# Side-chain substitutions in a nanobody against a Treponema serine kinase

The target is a serine kinase from Treponema, possibly a single domain of it.

Target sequence: MILYIVGHLHILYDDVEDIKFLGIFSTKEKAKKAIQMLSKQPGFKDFPKIIDDNDIETDVIQGFYITKVVVDEIAEWKEGFTTVKWKE

Starting nanobody, numbered sequentially along its chain: QVQLVESGGGLVQAGGSLRLSCAASGISLRLLTVAWYRQDPGKQRALVARIRLTGKTNYDDSVKGRFTISRDNAKNTVHLQMNSLKPEDTAVYYCNALDRLIGVNYWGQGTQVTVSS

Folding the sequences together gives this model.
């Protein structure tokens, strides 16, 4: 089962990336409907493009994006992790 | 299915150049922070170069002025131009892509770079 997470990238002064988590949606169409509503709001209306459906546009990076996640699947770290410790 | 595939490694003499490529399928690199890591035998992977969505780059001090990371969003690839290579640059180089919204890393299988004196 796939879910759709909506985010927004806005670039602040000094090239600081401001990434906003906007919600989780059961379908891509529901995610796009939420984006349509948000794109009318202050801030978002200045950067309203949906980037996730078009790999061709290379100059526009600020806007909405949709990423897929798989329900009930371990995404990363299946083999665990190691913490580096200093030598005494 | 997400896949990152590195290419461009090999054997080169000191002072030479290599250009590494990382091609992605199943995911768009334009939405990700992409980096090159190196791994020496028996050591953890170390950051070599990173390029963020803004195009801002960061480099390990040992490679500044010699290596250049670049992104080609139209081809869904990231490159590492490696100039003035030294024997100390010998390592396996890995492509990494980070989705900062969900905190997931994707890794390639690595490509060997060997610099002979």
């Amino acid at each position: 089962m796939i879910l759709y997470i909506v985010g927004h990238l806005h670039i602040l002064y000094d090239d600081v990336e401001d990434i906003k988590f906007l919600g989780i949606f059961s379908t891509k169409e529901k995610a796009k409907k939420a984006i349509q509503m948000l794109s009318k709001q202050p801030g978002f209306k200045d950067f309203p493009k949906i980037i996730d459906d078009n790999d061709i546009e290379t100059d526009v990076i600020q806007g909405f994006y949709i990423t897929k996640v798989v329900v009930d699947e371990i995404a990363e770290w299946k083999e665990g992790f190691t913490t580096v410790k200093w030598k005494e | 299915q997400v896949q990152l595939v590195e290419s461009g490694g090999g054997l080169v003499q000191a002072g030479g150049s290599l250009r590494l490529s990382c091609a992605a399928s199943g995911i768009s690199l334009r939405l990700l922070t992409v980096a090159w890591y190196r791994q020496d035998p028996g050591k953890q992977r170390a950051l070599v170069a990173r390029i963020r969505l803004t195009g801002k780059t960061n480099y390990d001090d040992s490679v500044k002025g010699r290596f250049t990371i670049s992104r080609d969003n139209a081809k869904n690839t990231v490159h590492l131009q490696m100039n003035s290579l030294k024997p100390e640059d010998t390592a396996v180089y890995y492509c990494n892509a980070l989705d900062r919204l969900i905190g997931v890393n994707y890794w390639g299988q690595g490509t060997q770079v060997t610099v002979s004196s």

Every structure and binding outcome described here is computed, and none is measured.

1. The first design makes S28A in CDR1 and L101F in CDR3 of the starting nanobody. Ser28 has no consistent partner, while Leu101 rests against the target's Ile5, Gly7, Ile19, Phe21 and Tyr65. Does the pair tighten or loosen the modelled complex? Neither: predicted binding is about the same, and the starting nanobody remains the running best. Ala28 meets target Asp53, and Phe101 lies against target Gly7, His8, Ile19 and Tyr65. The binder's Leu53 and Thr54 lose their backbone hydrogen bonds to target Glu17, so gains and losses may cancel.

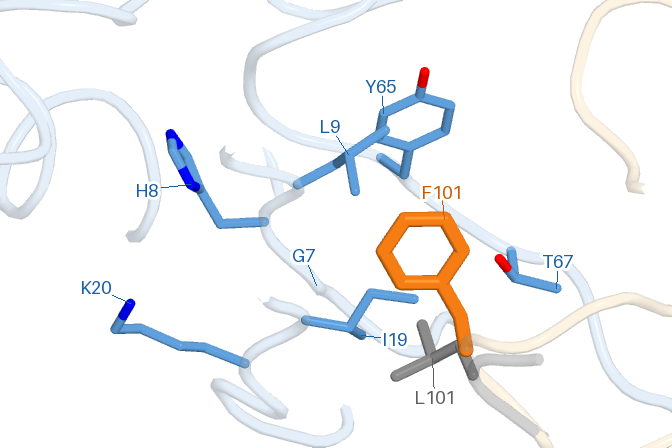
L101F is shown near target Gly7, His8, Ile19 and Tyr65, with the old side chain gray, the new one orange and target residues blue. Throughout, dashed lines are the polar contacts of just the one model drawn; a bond that most other predictions lack is treated as absent in the text.

2. D99K replaces a CDR3 aspartate that hydrogen-bonds to target Thr67. Is the binder predicted to attach better than before? No, it attaches less well in the model, and Asp99 stays. No reliable bound arrangement emerges. A long, positive lysine may be unable to reproduce the short aspartate's bond.

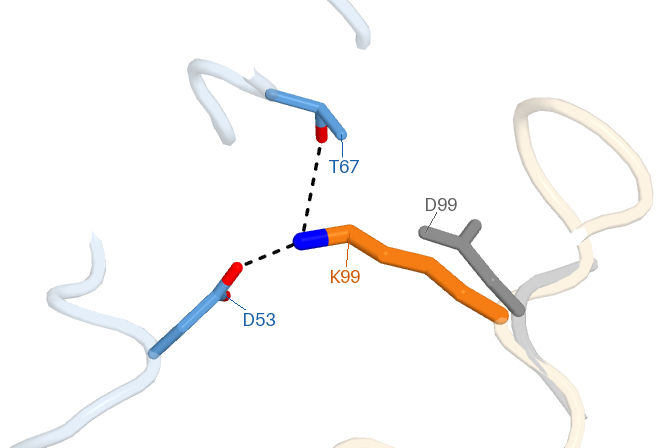
D99K is shown with target Asp53 and Thr67.

3. R30E and L31T alter neighbours in CDR1. Arg30 hydrogen-bonds to the backbone of target Val60, and Leu31 leans on target Ile51 and Tyr65. Do these substitutions hurt predicted binding? Yes, and both are discarded. The model cannot place this binder with confidence. Glutamate cannot donate a bond to a backbone carbonyl, and threonine offers less nonpolar surface than leucine, so either could be responsible.

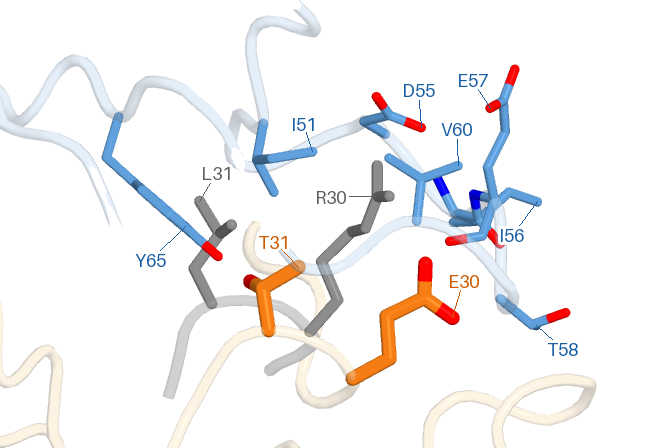
R30E and L31T are shown with target Ile51, Asp55, Val60 and Tyr65.

4. V104N changes a CDR3 valine that touches target Ala75. Would the modelled binder hold on more firmly with it? No, less firmly, so Val104 is retained. The binding position becomes uncertain. A polar amide is probably a poor partner for alanine's methyl group.

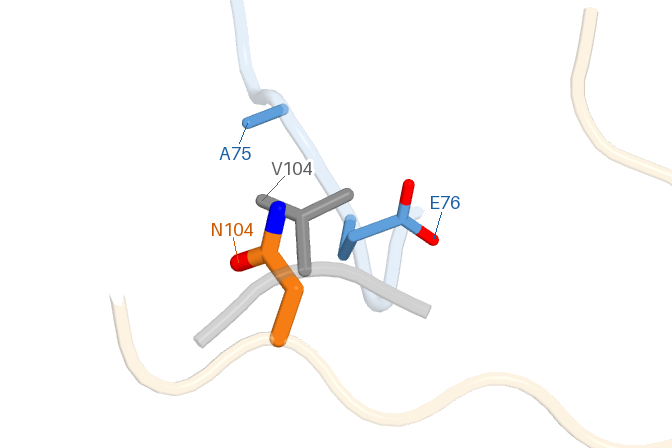
V104N is shown beside target Ala75 and Glu76.

5. R30G removes the side chain bonded to target Val60, and L101R puts a charge where leucine meets target Ile5, Phe21 and their neighbours. Is the combination predicted to be harmful or helpful? Harmful, and the running best is unchanged. There is no dependable complex to inspect. Losing the CDR1 bond and burying a charge among nonpolar groups are both plausible costs.

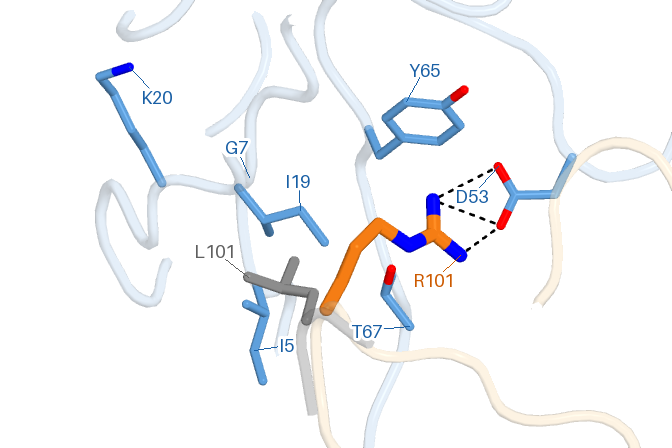
L101R is shown with target Ile5, Gly7, Ile19 and Tyr65.

6. L31I reshapes the side chain lying on target Ile51 and Tyr65, while D99H replaces the hydrogen-bond partner of target Thr67. Is this variant's predicted affinity enhanced, reduced or unchanged? It is greatly enhanced, and this design becomes the running best. Ile31 keeps the Tyr65 contact, and His99 both bonds to Thr67 and rests against it. The binder's Ser28 gains a backbone-to-backbone bond with target Asp53, and its Leu53 and Thr54 add contacts with target Glu17 and Asp15, respectively, although Leu101 leaves target Ile19 and Tyr65. The loops seem to settle into a better overall fit, but neither substitution can be credited alone.

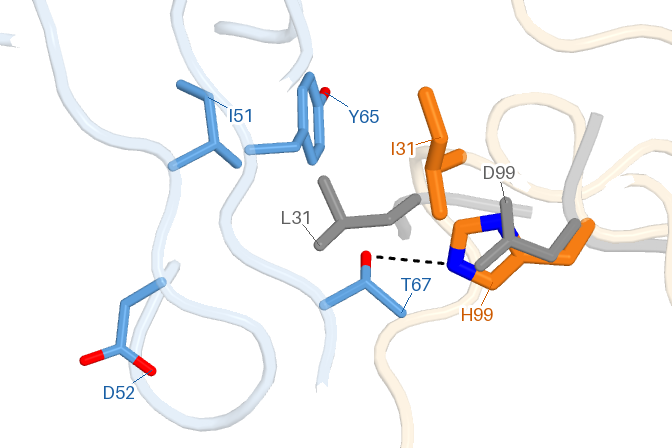
L31I and D99H are shown with target Ile51, Tyr65 and Thr67.

7. The next design adds L53Y in CDR2 and N105I in CDR3 to that running best. Leu53 touches target Leu9 and Glu17, bonding to the latter through its backbone, and Asn105 bonds to target Glu76 through both backbone and side chain. Does the modelled complex tighten or loosen? It loosens greatly, and neither change is kept. No trustworthy placement is found. Tyrosine may be too bulky for its site, and isoleucine cannot make asparagine's side-chain bond.

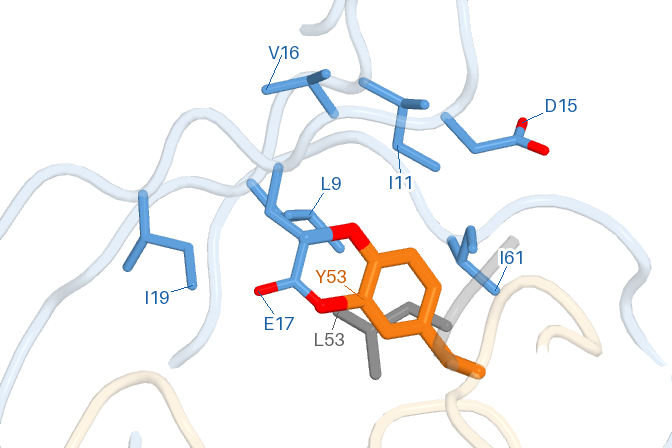
L53Y is shown with target Leu9, Ile11, Glu17 and Ile19.

8. S28E changes the CDR1 serine that now sits against target Asp53, joined to it backbone to backbone. Does the binder attach better in the prediction? No, far less well, so Ser28 stays. The model finds no convincing way to dock it. Since alanine was tolerated here in the first design, the likely trouble is a larger, negative side chain in a target loop rich in aspartates.

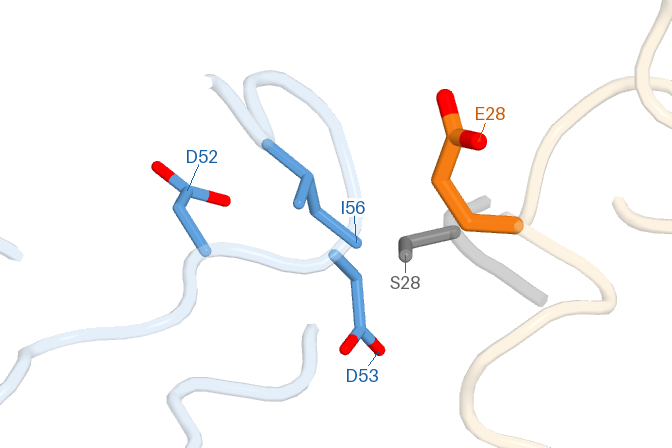
S28E is shown with target Asp52, Asp53 and Ile56.

9. R52P replaces a CDR2 arginine that forms a salt bridge with target Glu17, and N105K replaces the asparagine bonded to target Glu76. Does the pair hurt predicted binding? Yes, severely, and the running best stands. Pro52 only grazes Glu17, while Lys105 keeps the backbone bond to Glu76 but loses the side-chain one. The binder's Gln44 gains a contact with target Val84, and its Arg30 loses target Ile61. The missing polar bonds probably matter, and proline may also strain CDR2.

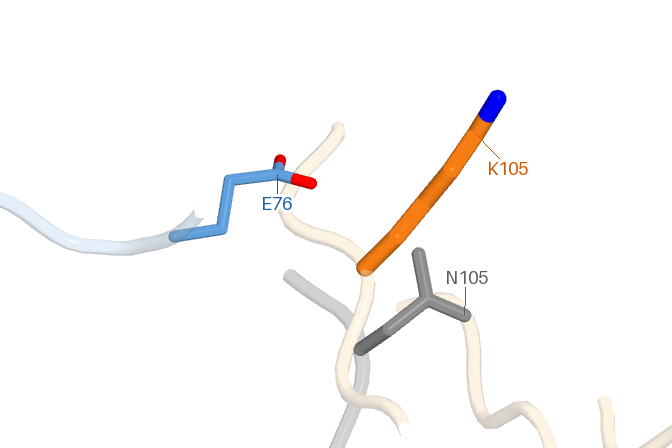
N105K is shown beside target Glu76.

10. R30G is now paired with L53I. In the running best, Arg30 lies along target Ile56, Ile61 and Tyr65 and bonds to the backbone of Thr58, while Leu53 touches target Leu9 and Glu17. Would this binder be expected to grip more firmly? No, less firmly, and it is set aside. Gly30 makes only glancing contacts, and Ile53 keeps its hold on Glu17 but loses Leu9. The bond from binder Ser28 to target Asp53 also disappears. New contacts from binder Ile31 to target Ile19 and binder Asn73 to target Ile61 apparently do not compensate.

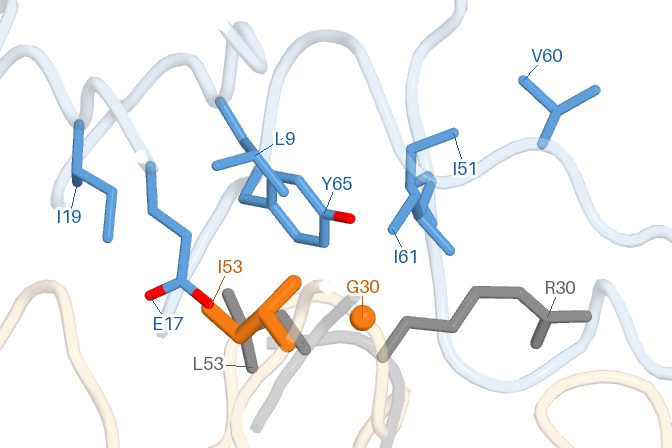
R30G and L53I are shown with target Leu9, Glu17, Ile61 and Tyr65.

11. R100Y and I102V both fall in CDR3. Arg100 forms a salt bridge with target Glu17 and leans on Ile19, and Ile102 covers target Ile5, Thr67 and Val69. Are the substitutions harmful or helpful to the computed complex? Very harmful, so both are dropped. The bound position is left unresolved. Tyrosine gives up the charge pairing and valine fills less space, but their effects cannot be separated.

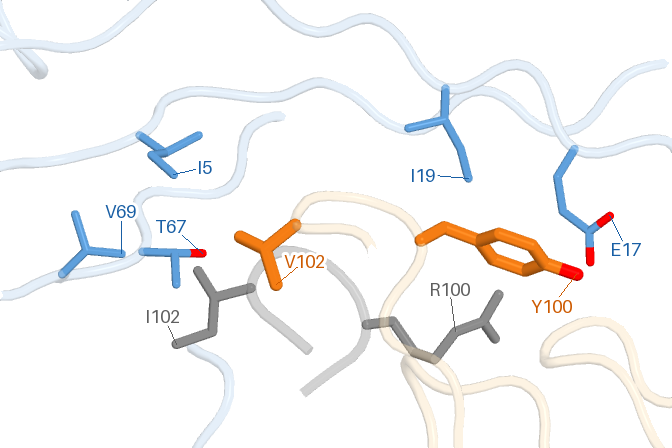
I102V and R100Y are shown with target Ile5, Glu17, Ile19, Thr67 and Val69.

12. I31F puts an aromatic ring where the binder's isoleucine meets target Tyr65. Does it raise predicted affinity, lower it or leave it alone? It lowers it, and Ile31 remains. Phe31 still touches Tyr65, but the binder loses Ser28's bond to target Asp53, Arg30's contact with target Ile61 and Leu53's packing against target Glu17. The larger ring probably nudges its neighbours out of place.

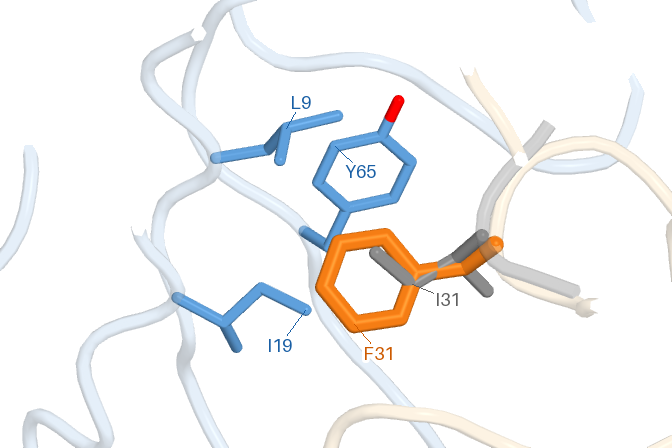
I31F is shown with target Leu9, Ile19 and Tyr65.

13. I27A shortens a CDR1 residue that only brushes target Asp53 and Asn54. With it comes R30K, replacing the arginine that spans target Ile56, Thr58, Ile61 and Tyr65. Does the modelled complex tighten or loosen? It tightens, making this the running best. Ala27 still just brushes Asp53. Lys30 forms a salt bridge with target Asp55, bonds to the backbones of Thr58 and Val60, and rests on Val60, Ile61 and Tyr65. The binder's Ser28 backbone still bonds to target Asp53, though no longer to its main chain. Lysine seems well suited to this acidic loop, but the alanine may contribute too.

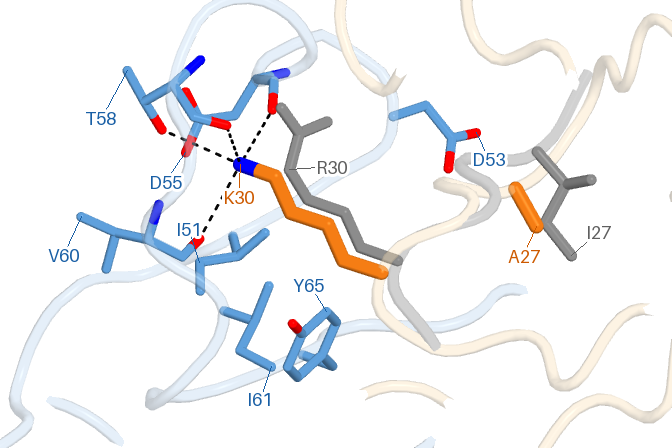
R30K and I27A are shown with target Asp53, Asp55, Thr58, Val60 and Tyr65.

14. K30L replaces that lysine, with its bonds to target Asp55, Thr58 and Val60, while L101F replaces a leucine now lying on target Ile5, Val6 and Gly7. Is the binder predicted to attach better? No, much less well, and neither change goes forward. Leu30 touches only target Ile61, Phe101 spreads over target Gly7, His8, Leu9, Ile19 and Tyr65, and binder His99 loses its bond to target Thr67. L101F was part of the neutral first design, which points toward the loss of lysine's polar bonds, although the background differs.

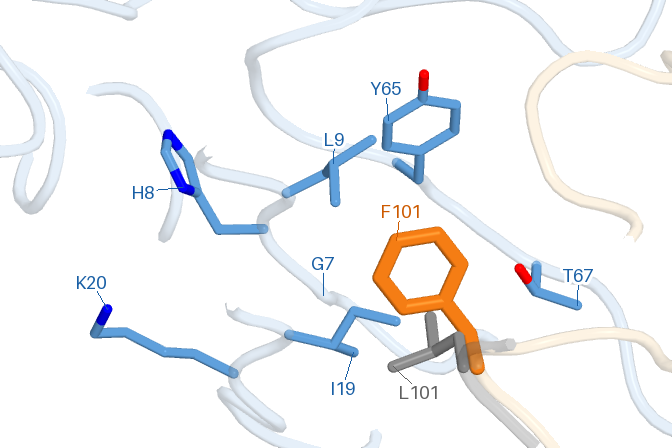
L101F is shown with target Gly7, His8, Leu9, Ile19 and Tyr65.

15. L29F enlarges a CDR1 residue that has no lasting contact with the target. Does it hurt predicted binding? No, it helps, and the design becomes the running best. Phe29 bonds to target Asp53 through its backbone. The binder's Gln1, Lys30 and Ala74 gain contacts with target Lys68, Ile51 and Thr58, respectively, while Lys30 gives up its Asp55 salt bridge and its packing on Val60. The ring itself makes no evident target contact, so it may act by shaping CDR1.

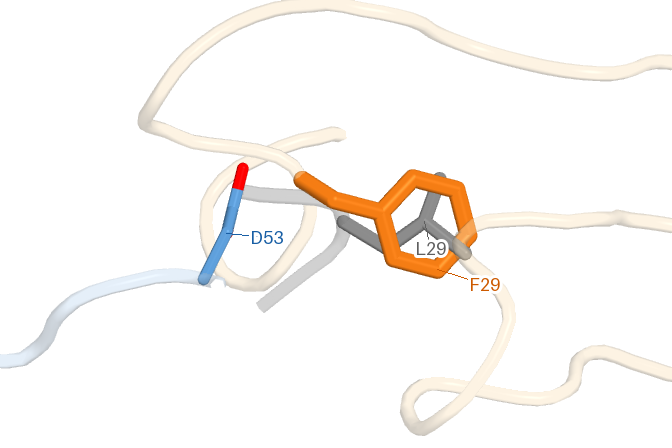
L29F is shown near target Asp53.

16. R100S replaces the arginine paired with target Glu17 and resting on Ile19, and L101P replaces the leucine on target Ile5 and Gly7. Would the modelled binder hold more firmly with them? No, far less firmly, so the running best is kept. No credible bound structure results. Serine cannot form the salt bridge, and proline may distort CDR3.

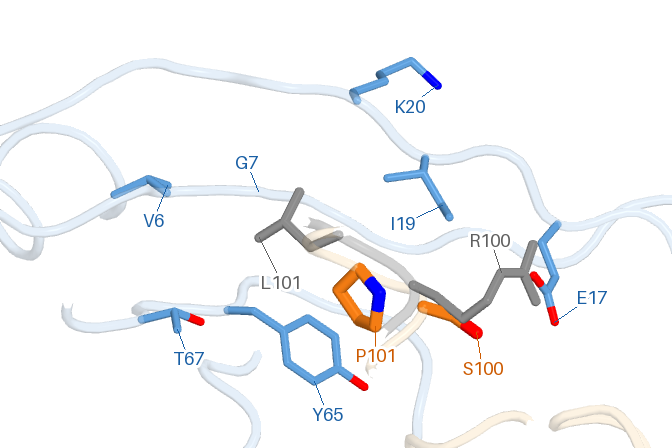
L101P and R100S are shown with target Gly7, Glu17, Ile19 and Tyr65.

The best design overall is the fifteenth, carrying I27A, L29F, R30K, L31I and D99H. Its modelled interface is confident, and it is predicted to bind far better than the starting nanobody.

Final sequence: QVQLVESGGGLVQAGGSLRLSCAASGASFKILTVAWYRQDPGKQRALVARIRLTGKTNYDDSVKGRFTISRDNAKNTVHLQMNSLKPEDTAVYYCNALHRLIGVNYWGQGTQVTVSS

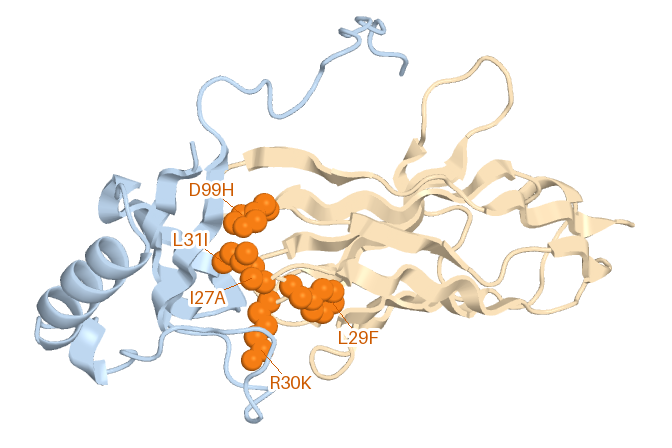
The whole final complex is shown with the target pale blue, the binder pale orange and the side chains that differ from the start as orange spheres.

Against this target, the predictions favor a CDR1 fitted to the acidic loop around target Asp53. That means a small, uncharged residue at binder position 28, phenylalanine at 29, and lysine at 30 to reach the target backbone at Glu57 and Val60. Isoleucine at 31 supplies compact packing against target Leu9 and Tyr65.

Target Glu17 is a second anchor, met by the binder's Arg52, the backbones of Leu53 and Thr54, and a salt bridge from Arg100. In CDR3, the models favor His99 against target Thr67, nonpolar residues at 101, 102 and 104 against target Ile5, Gly7, Val69 and Ala75, and Asn105 bonding to target Glu76.

The single substitutions argue against glutamate at binder position 28, phenylalanine at 31, lysine at 99 and asparagine at 104. With less certainty, since the changes came in pairs, the predictions also disfavor removing the positive charge at 30, 52 or 100, replacing Leu53 or Asn105, and putting arginine or proline at 101.